# Designing a nanobody against a Thermococcus translation factor

A tyrosine sits on a loop of our target, a translation factor from Thermococcus sp. (possibly a single domain of it), offering both an aromatic face and a hydroxyl for hydrogen bonding. A script edits a nanobody against this site, always starting from the best design so far, the incumbent. All the structures and binding effects here come from computer prediction, not laboratory measurement.

Target: MGLLRRIFGGKRGGLEPGRPTGQIEVLEQCEGGKNHLRVRVLDGLVYPGYRVSKKGRMPIRRLMMKGREVDFAVEGDIVDVILDGELDAKAGDTLKVYIV

Starting nanobody: QVQLQESGGGLVQAGGSLRLSCAASGSSVSDLMMGWYRQAPGKQRELVAHSPLGVASAYADSVKGRFTISRDNAKNTVYLQMNSLKPEDTAVYYCNAIDLLGDDGFAKYWGQGTQVTVSS

Modelled complex:
Amino acid sequence: MGLLRRIFGGKRGGLEPGRPTGQIEVLEQCEGGKNHLRVRVLDGLVYPGYRVSKKGRMPIRRLMMKGREVDFAVEGDIVDVILDGELDAKAGDTLKVYIV
Amino acid sequence: QVQLQESGGGLVQAGGSLRLSCAASGSSVSDLMMGWYRQAPGKQRELVAHSPLGVASAYADSVKGRFTISRDNAKNTVYLQMNSLKPEDTAVYYCNAIDLLGDDGFAKYWGQGTQVTVSS
């Protein structure tokens, strides 16, 4: 009954636009595919399984810091975000993070 | 407005266990992202354990396997079970709540902290 119901609008089925849990600034789109961003967390919290939004919501597969997988990133952290698909993002972009 | 009150801190020998409690009022913990942070003297405050919404709880590498965050919605309380404590765990522990319904961002709430001291 808690926050997920409020985010999804109780009576509506499926995924609905939610409120962001965080905000990130893209520092660079790292080499390889378009699924690896280096970002600064501007506000809030970032977790694997949450989604980064620019044109749609792309799930975060993993977070990496200093070559190690981490469970979360917080305001002020610089972290590598590994996505479950491609996201066309450029340095300077500000993206929001959502639970769904 | 959310108010948070930590309890359960104290002095414990290395290898021991301690359970911290964070009682919330003003909103249901089931509606909040709840977490525990700690700050040792001369160091920056760090997130130790977090119970986000929609995904599993997360832990700093230094406490994985030893610490567990949990919720008791009936008591509107969040716990941090700390096992196998080490002197390096000595810090002030702070409860944190984030309410995503803030108009211009997240409404963030902090407790006043509870001291945990682990002696060798």

Numbering runs sequentially along each chain, with no antibody scheme. That tyrosine is the target's Y47, and the nanobody's CDR2 gathers around it. CDR1 reaches the target's N-terminal helix, while CDR3 stretches from that helix to the target's D43. All replacements are in the nanobody.

Design 1. With M33Q in place, the target is predicted to be engaged worse than by the incumbent. M33, in CDR1, rests against the target's Y50, while the glutamine variant has no reliable placement. A polar amide may be a poor substitute for methionine beside that ring.

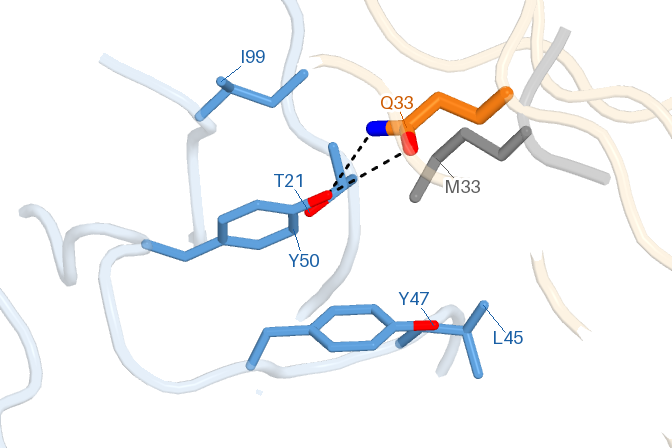
M33Q near the target's T21, Y47 and Y50, with the old side chain gray, the new one orange and target residues blue. Dashes in these pictures mark polar contacts in a single prediction; the text counts only contacts that most of the models share.

Design 2. The predicted effect of G54F and F106R on affinity is beneficial. In CDR2, G54 only grazes the target's I99, whereas phenylalanine reaches L3, L4 and I99. In CDR3, arginine gives up F106's contacts with the target's P20, G22 and G44, keeps T21 and forms a salt bridge with D43. Both changes make chemical sense, though their shares cannot be separated. This pair becomes the incumbent.

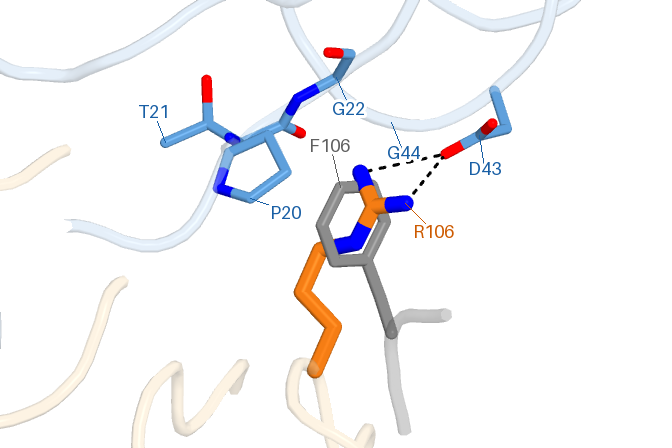
F106R beside the target's P20, T21 and D43.

Design 3. Modelled engagement by the V55P and Y59R variant wanes sharply. In the incumbent's CDR2, V55 touches the target's G49 and Y50, and Y59's backbone hydrogen-bonds to D71. The variant has no dependable pose. Proline may distort the loop, but arginine could also be responsible.

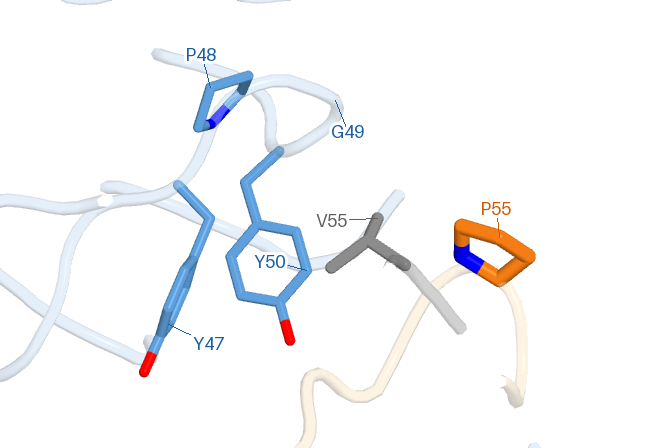
V55P, laid onto the earlier pose, near the target's Y47, G49 and Y50.

Design 4. For F54G with R106P, predicted affinity is severely compromised. The replacements remove the ring against the target's helix and the charge paired with D43, and the model finds no convincing complex. Since the starting design manages with G54, proline is the likelier cause of the lost pose.

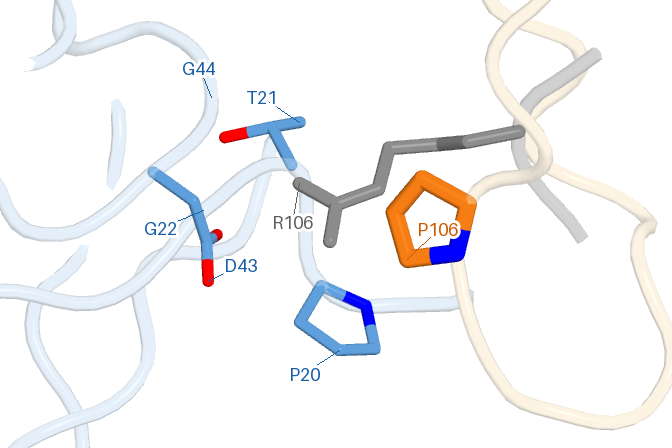
R106P near the target's T21, G22 and D43.

Design 5. With A58S and R106K in place, predicted binding is far worse. CDR2's A58 lies against the target's Y47, D71 and F72, and serine adds a hydroxyl there. Lysine keeps R106's charge but has less reach. Either might matter, and the variant's pose is too uncertain to tell.

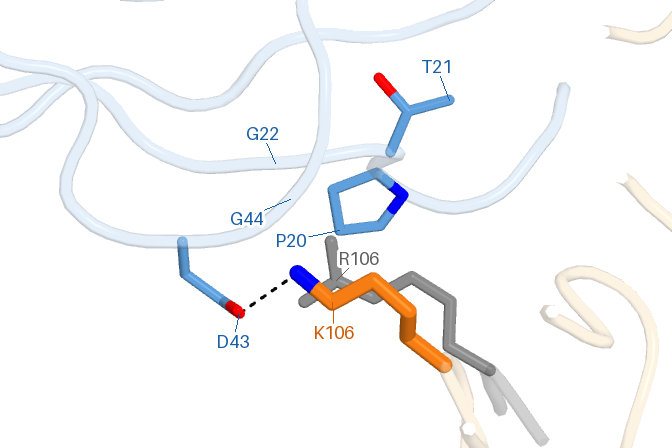
R106K near the target's T21 and D43.

Design 6. The expected effect of P52S and L53I on affinity is strongly detrimental. P52 meets the target's Y47, while L53 touches L3 and I99 and hydrogen-bonds to Y50 through its backbone. No clear pose survives. Losing proline's rigidity or branching next to the backbone could each unsettle CDR2.

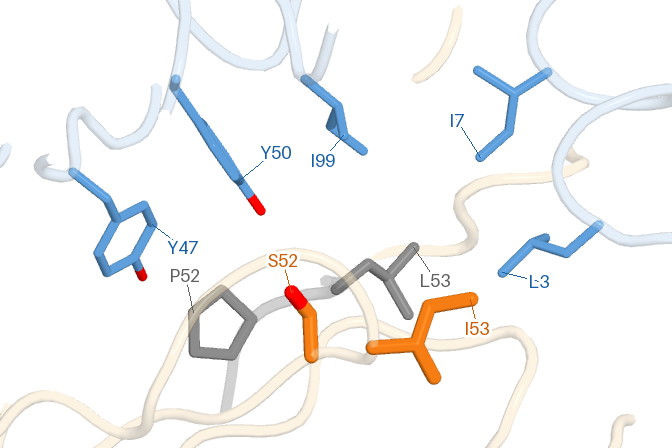
P52S and L53I, laid onto the earlier pose, among the target's L3, Y47, Y50 and I99.

Design 7. Predicted engagement falls steeply with A58I and G102R. Isoleucine adds bulk where alanine already touches the target's Y47, D71 and F72. Arginine replaces a flexible CDR3 glycine whose backbone hydrogen-bonds to the target's R19, bringing like charges close. Both are plausible reasons why the model cannot settle on a complex.

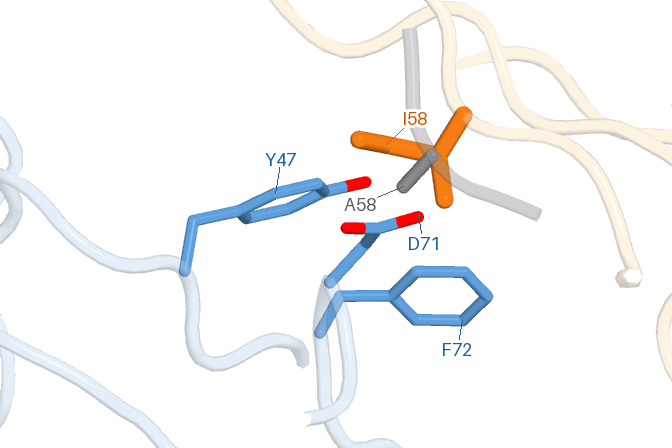
A58I beside the target's Y47, D71 and F72.

Design 8. F54I alone leaves predicted affinity badly compromised. The ring's contacts with the target's L3, L4 and I99 give way to an unresolved pose. Being hydrophobic is evidently not enough here, and isoleucine's branch next to the backbone may suit this loop poorly.

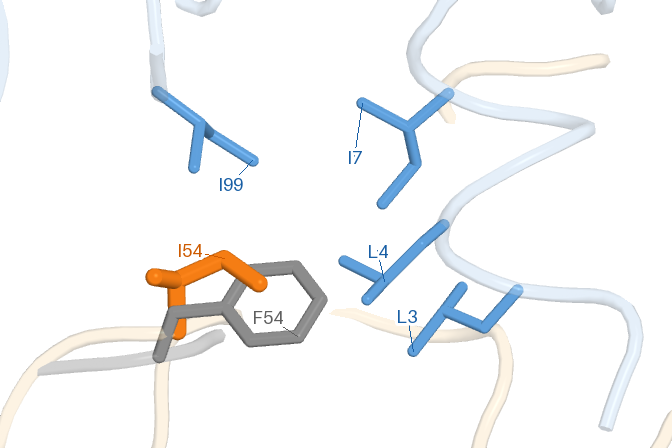
F54I near the target's L3, L4, I7 and I99.

Design 9. With M33Q and L53W, the target is engaged far worse in the model. Methionine's contact with the target's Y50 is disturbed again, and a large indole replaces the leucine against L3 and I99. There is no trustworthy pose, and because M33Q already hurts alone, tryptophan's part is unclear.

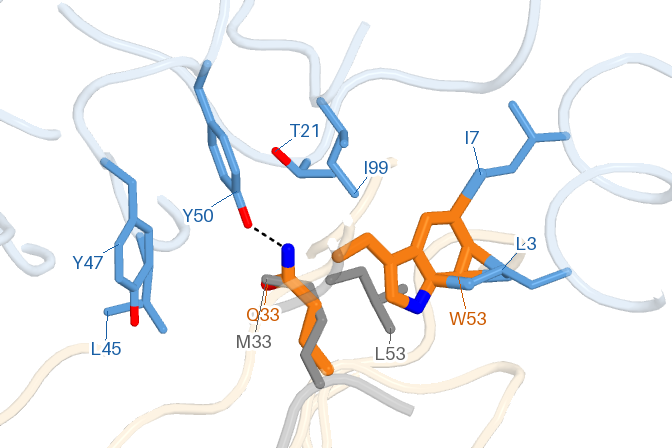
M33Q and L53W among the target's L3, Y47, Y50 and I99.

Design 10. The computed effect of L53Y and F54V on affinity is heavily detrimental. Both original residues touch the target's L3 and I99, and the variant cannot be placed with confidence. Valine branches like the isoleucine of design 8, though tyrosine may also crowd the patch.

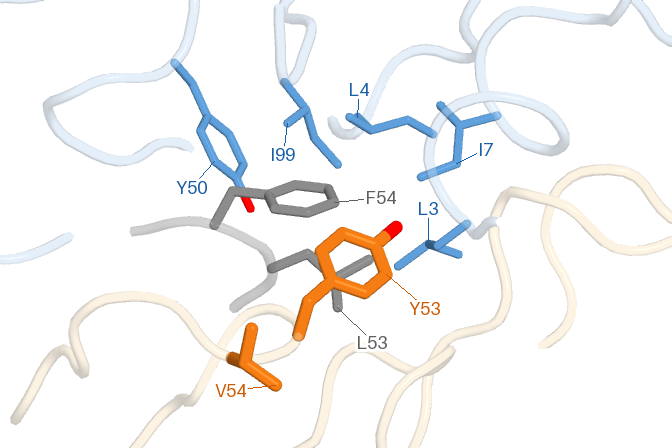
L53Y and F54V, laid onto the earlier pose, near the target's L3, L4 and I99.

Design 11. Predicted engagement by the L101M variant persists essentially unchanged. This CDR3 position touches the target's R6 and I7 with either side chain, as suits an exchange of similarly sized hydrophobic residues. The incumbent keeps leucine.

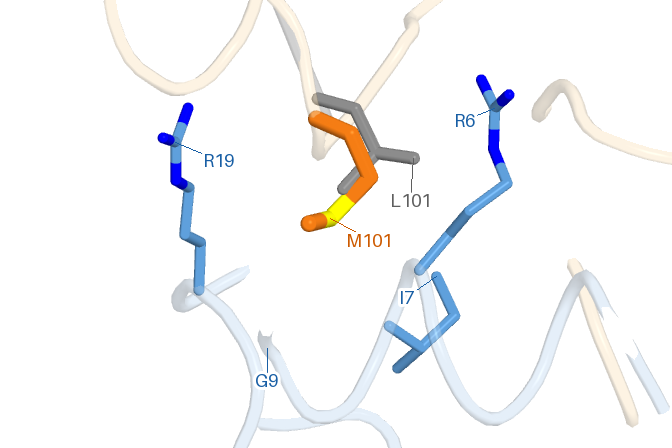
L101M beside the target's R6 and I7.

Design 12. For P52A with R106Y, expected affinity is greatly compromised. Alanine offers the target's Y47 less surface than proline, and tyrosine cannot form a salt bridge with D43. With no credible pose, the blame stays undivided.

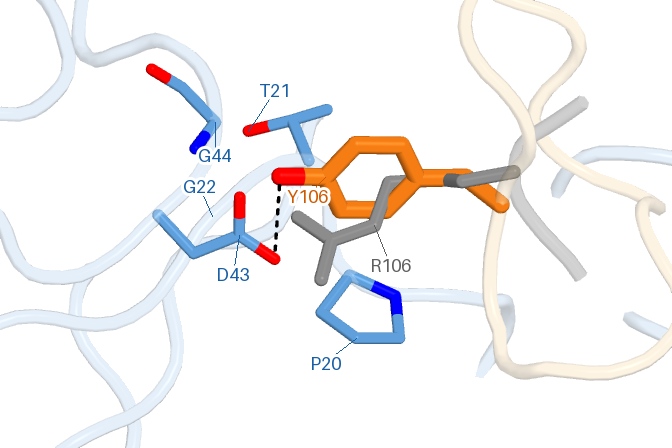
R106Y near the target's P20, T21 and D43.

Design 13. With F54W and V55L in place, predicted binding is much weaker. Both enlarge CDR2 residues already in contact, F54 with the target's L3, L4 and I99, and V55 with G49 and Y50. Crowding could explain why no firm pose emerges.

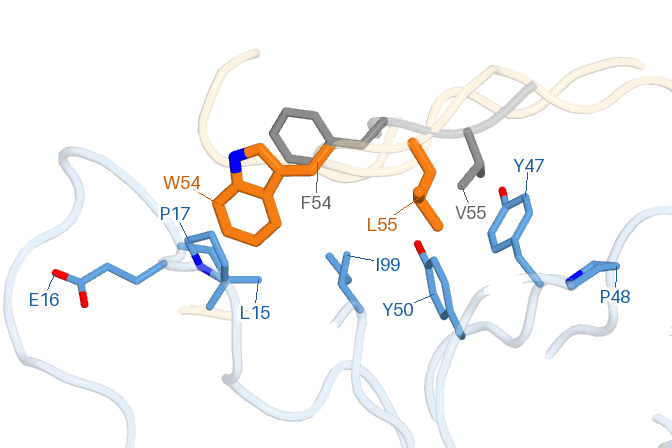
F54W and V55L near the target's P17, Y47, Y50 and I99.

Design 14. The predicted effect of A58G on affinity is beneficial. Glycine loses alanine's contact with the target's Y47 and only brushes D71 and F72, while the nanobody's D31 gains contact with the target's R6. These contacts do not readily explain the gain, though removing a methyl may let the nanobody settle more comfortably. A58G joins the incumbent.

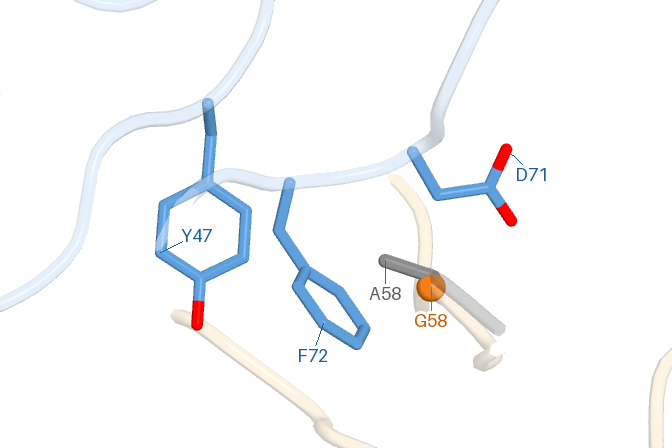
A58G beside the target's Y47, D71 and F72.

Design 15. Modelled engagement drops sharply with P52Q and Y59G. Glutamine replaces the proline against the target's Y47, and glycine loosens the backbone that hydrogen-bonds to D71. The pose becomes uncertain, perhaps because CDR2 loses its shape.

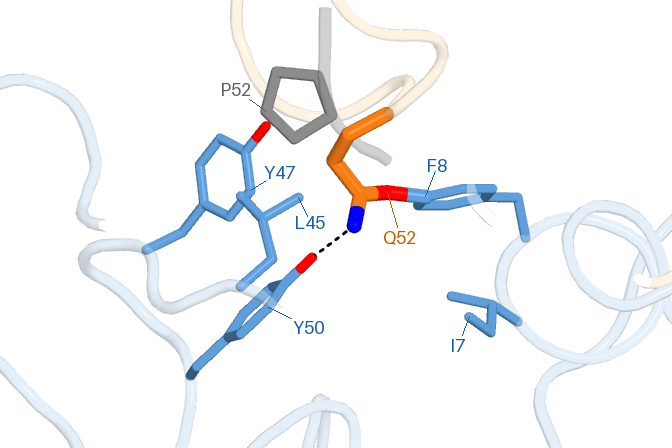
P52Q near the target's L45, Y47 and Y50.

Design 16. With F54N and L101H, predicted affinity is about unaltered. Asparagine keeps only the target's I99 from the ring's contacts. Histidine leaves the target's R6, I7 and L15 for the loop residues E16 and G18. One change may offset the other, but position 54 clearly need not be aromatic in this setting. The incumbent stays.

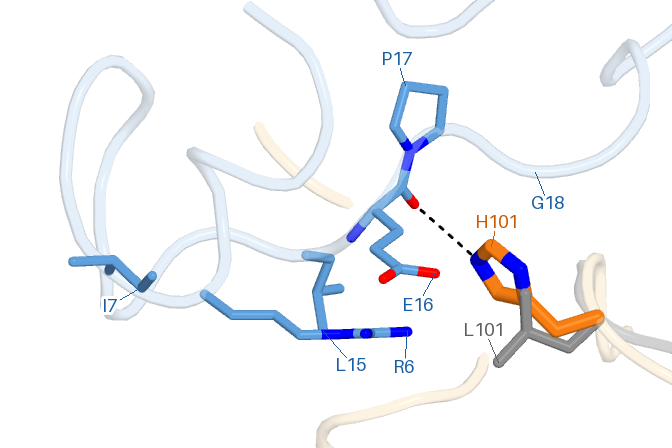
L101H among the target's R6, I7, E16 and G18.

Design 17. With S30P and L101W in place, the target is predicted to be engaged better than by the incumbent. Position 30, in CDR1, stays marginal, skimming the target's R6 instead of L3. Tryptophan keeps I7, trades R6 and L15 for P17, G18 and I99, and hydrogen-bonds to E16's backbone. Elsewhere, the nanobody's F54 and R106 gain contact with V100 and R19 respectively, while L53 loses I99 and R106 rests less on T21. The contacts suggest tryptophan matters more, but neither replacement is tested alone. Both are kept.

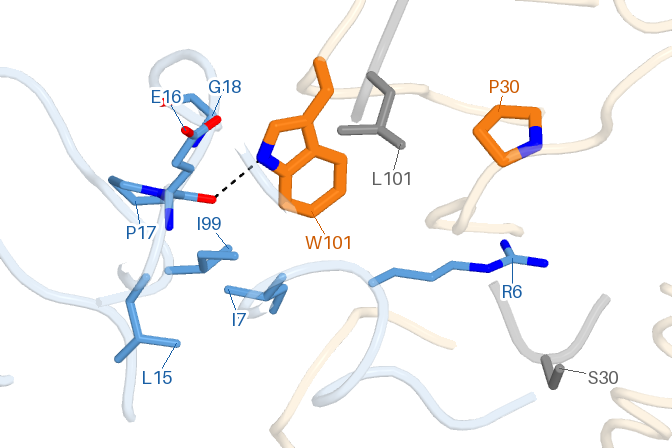
S30P and L101W near the target's R6, I7, E16, P17 and I99.

Design 17 is the best overall. It carries S30P, G54F, A58G, L101W and F106R, has a confidently modelled interface, and is predicted to bind far better than the start.

Final nanobody: QVQLQESGGGLVQAGGSLRLSCAASGSSVPDLMMGWYRQAPGKQRELVAHSPLFVASGYADSVKGRFTISRDNAKNTVYLQMNSLKPEDTAVYYCNAIDLWGDDGRAKYWGQGTQVTVSS

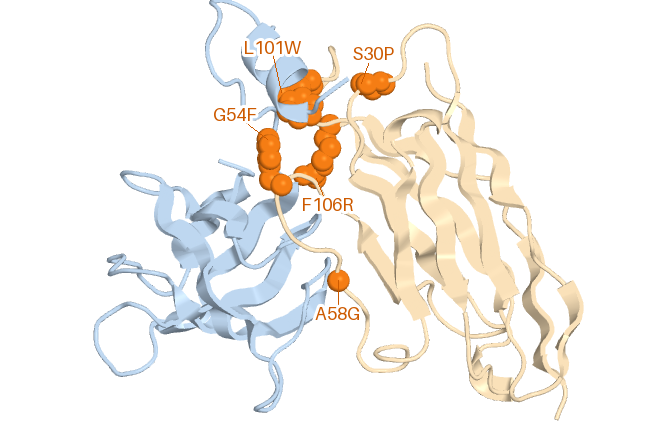
The final complex, with the target pale blue, the nanobody pale orange and the side chains that differ from the start as orange spheres.

So what does this target want? The predictions favor covering its hydrophobic L3, L4, I7 and I99, with phenylalanine at nanobody position 54 and tryptophan at 101, which also reaches the neighboring loop. They favor complementary charges: the nanobody's R106 against D43, D31 against R6, D61 against R68 and K64 against D71, although only position 106 is varied among these.

Around the target's Y47 and Y50, the favored design retains H50's hydrogen bond and the compact, nonpolar P52, L53 and V55, with glycine making room at 58. Taken singly, glutamine at 33 and isoleucine at 54 are the replacements to avoid. The predictions also disfavor every design that alters 52, 53, 55 or 59, puts anything larger than alanine at 58, or replaces R106, but those warnings come from paired replacements and are less certain.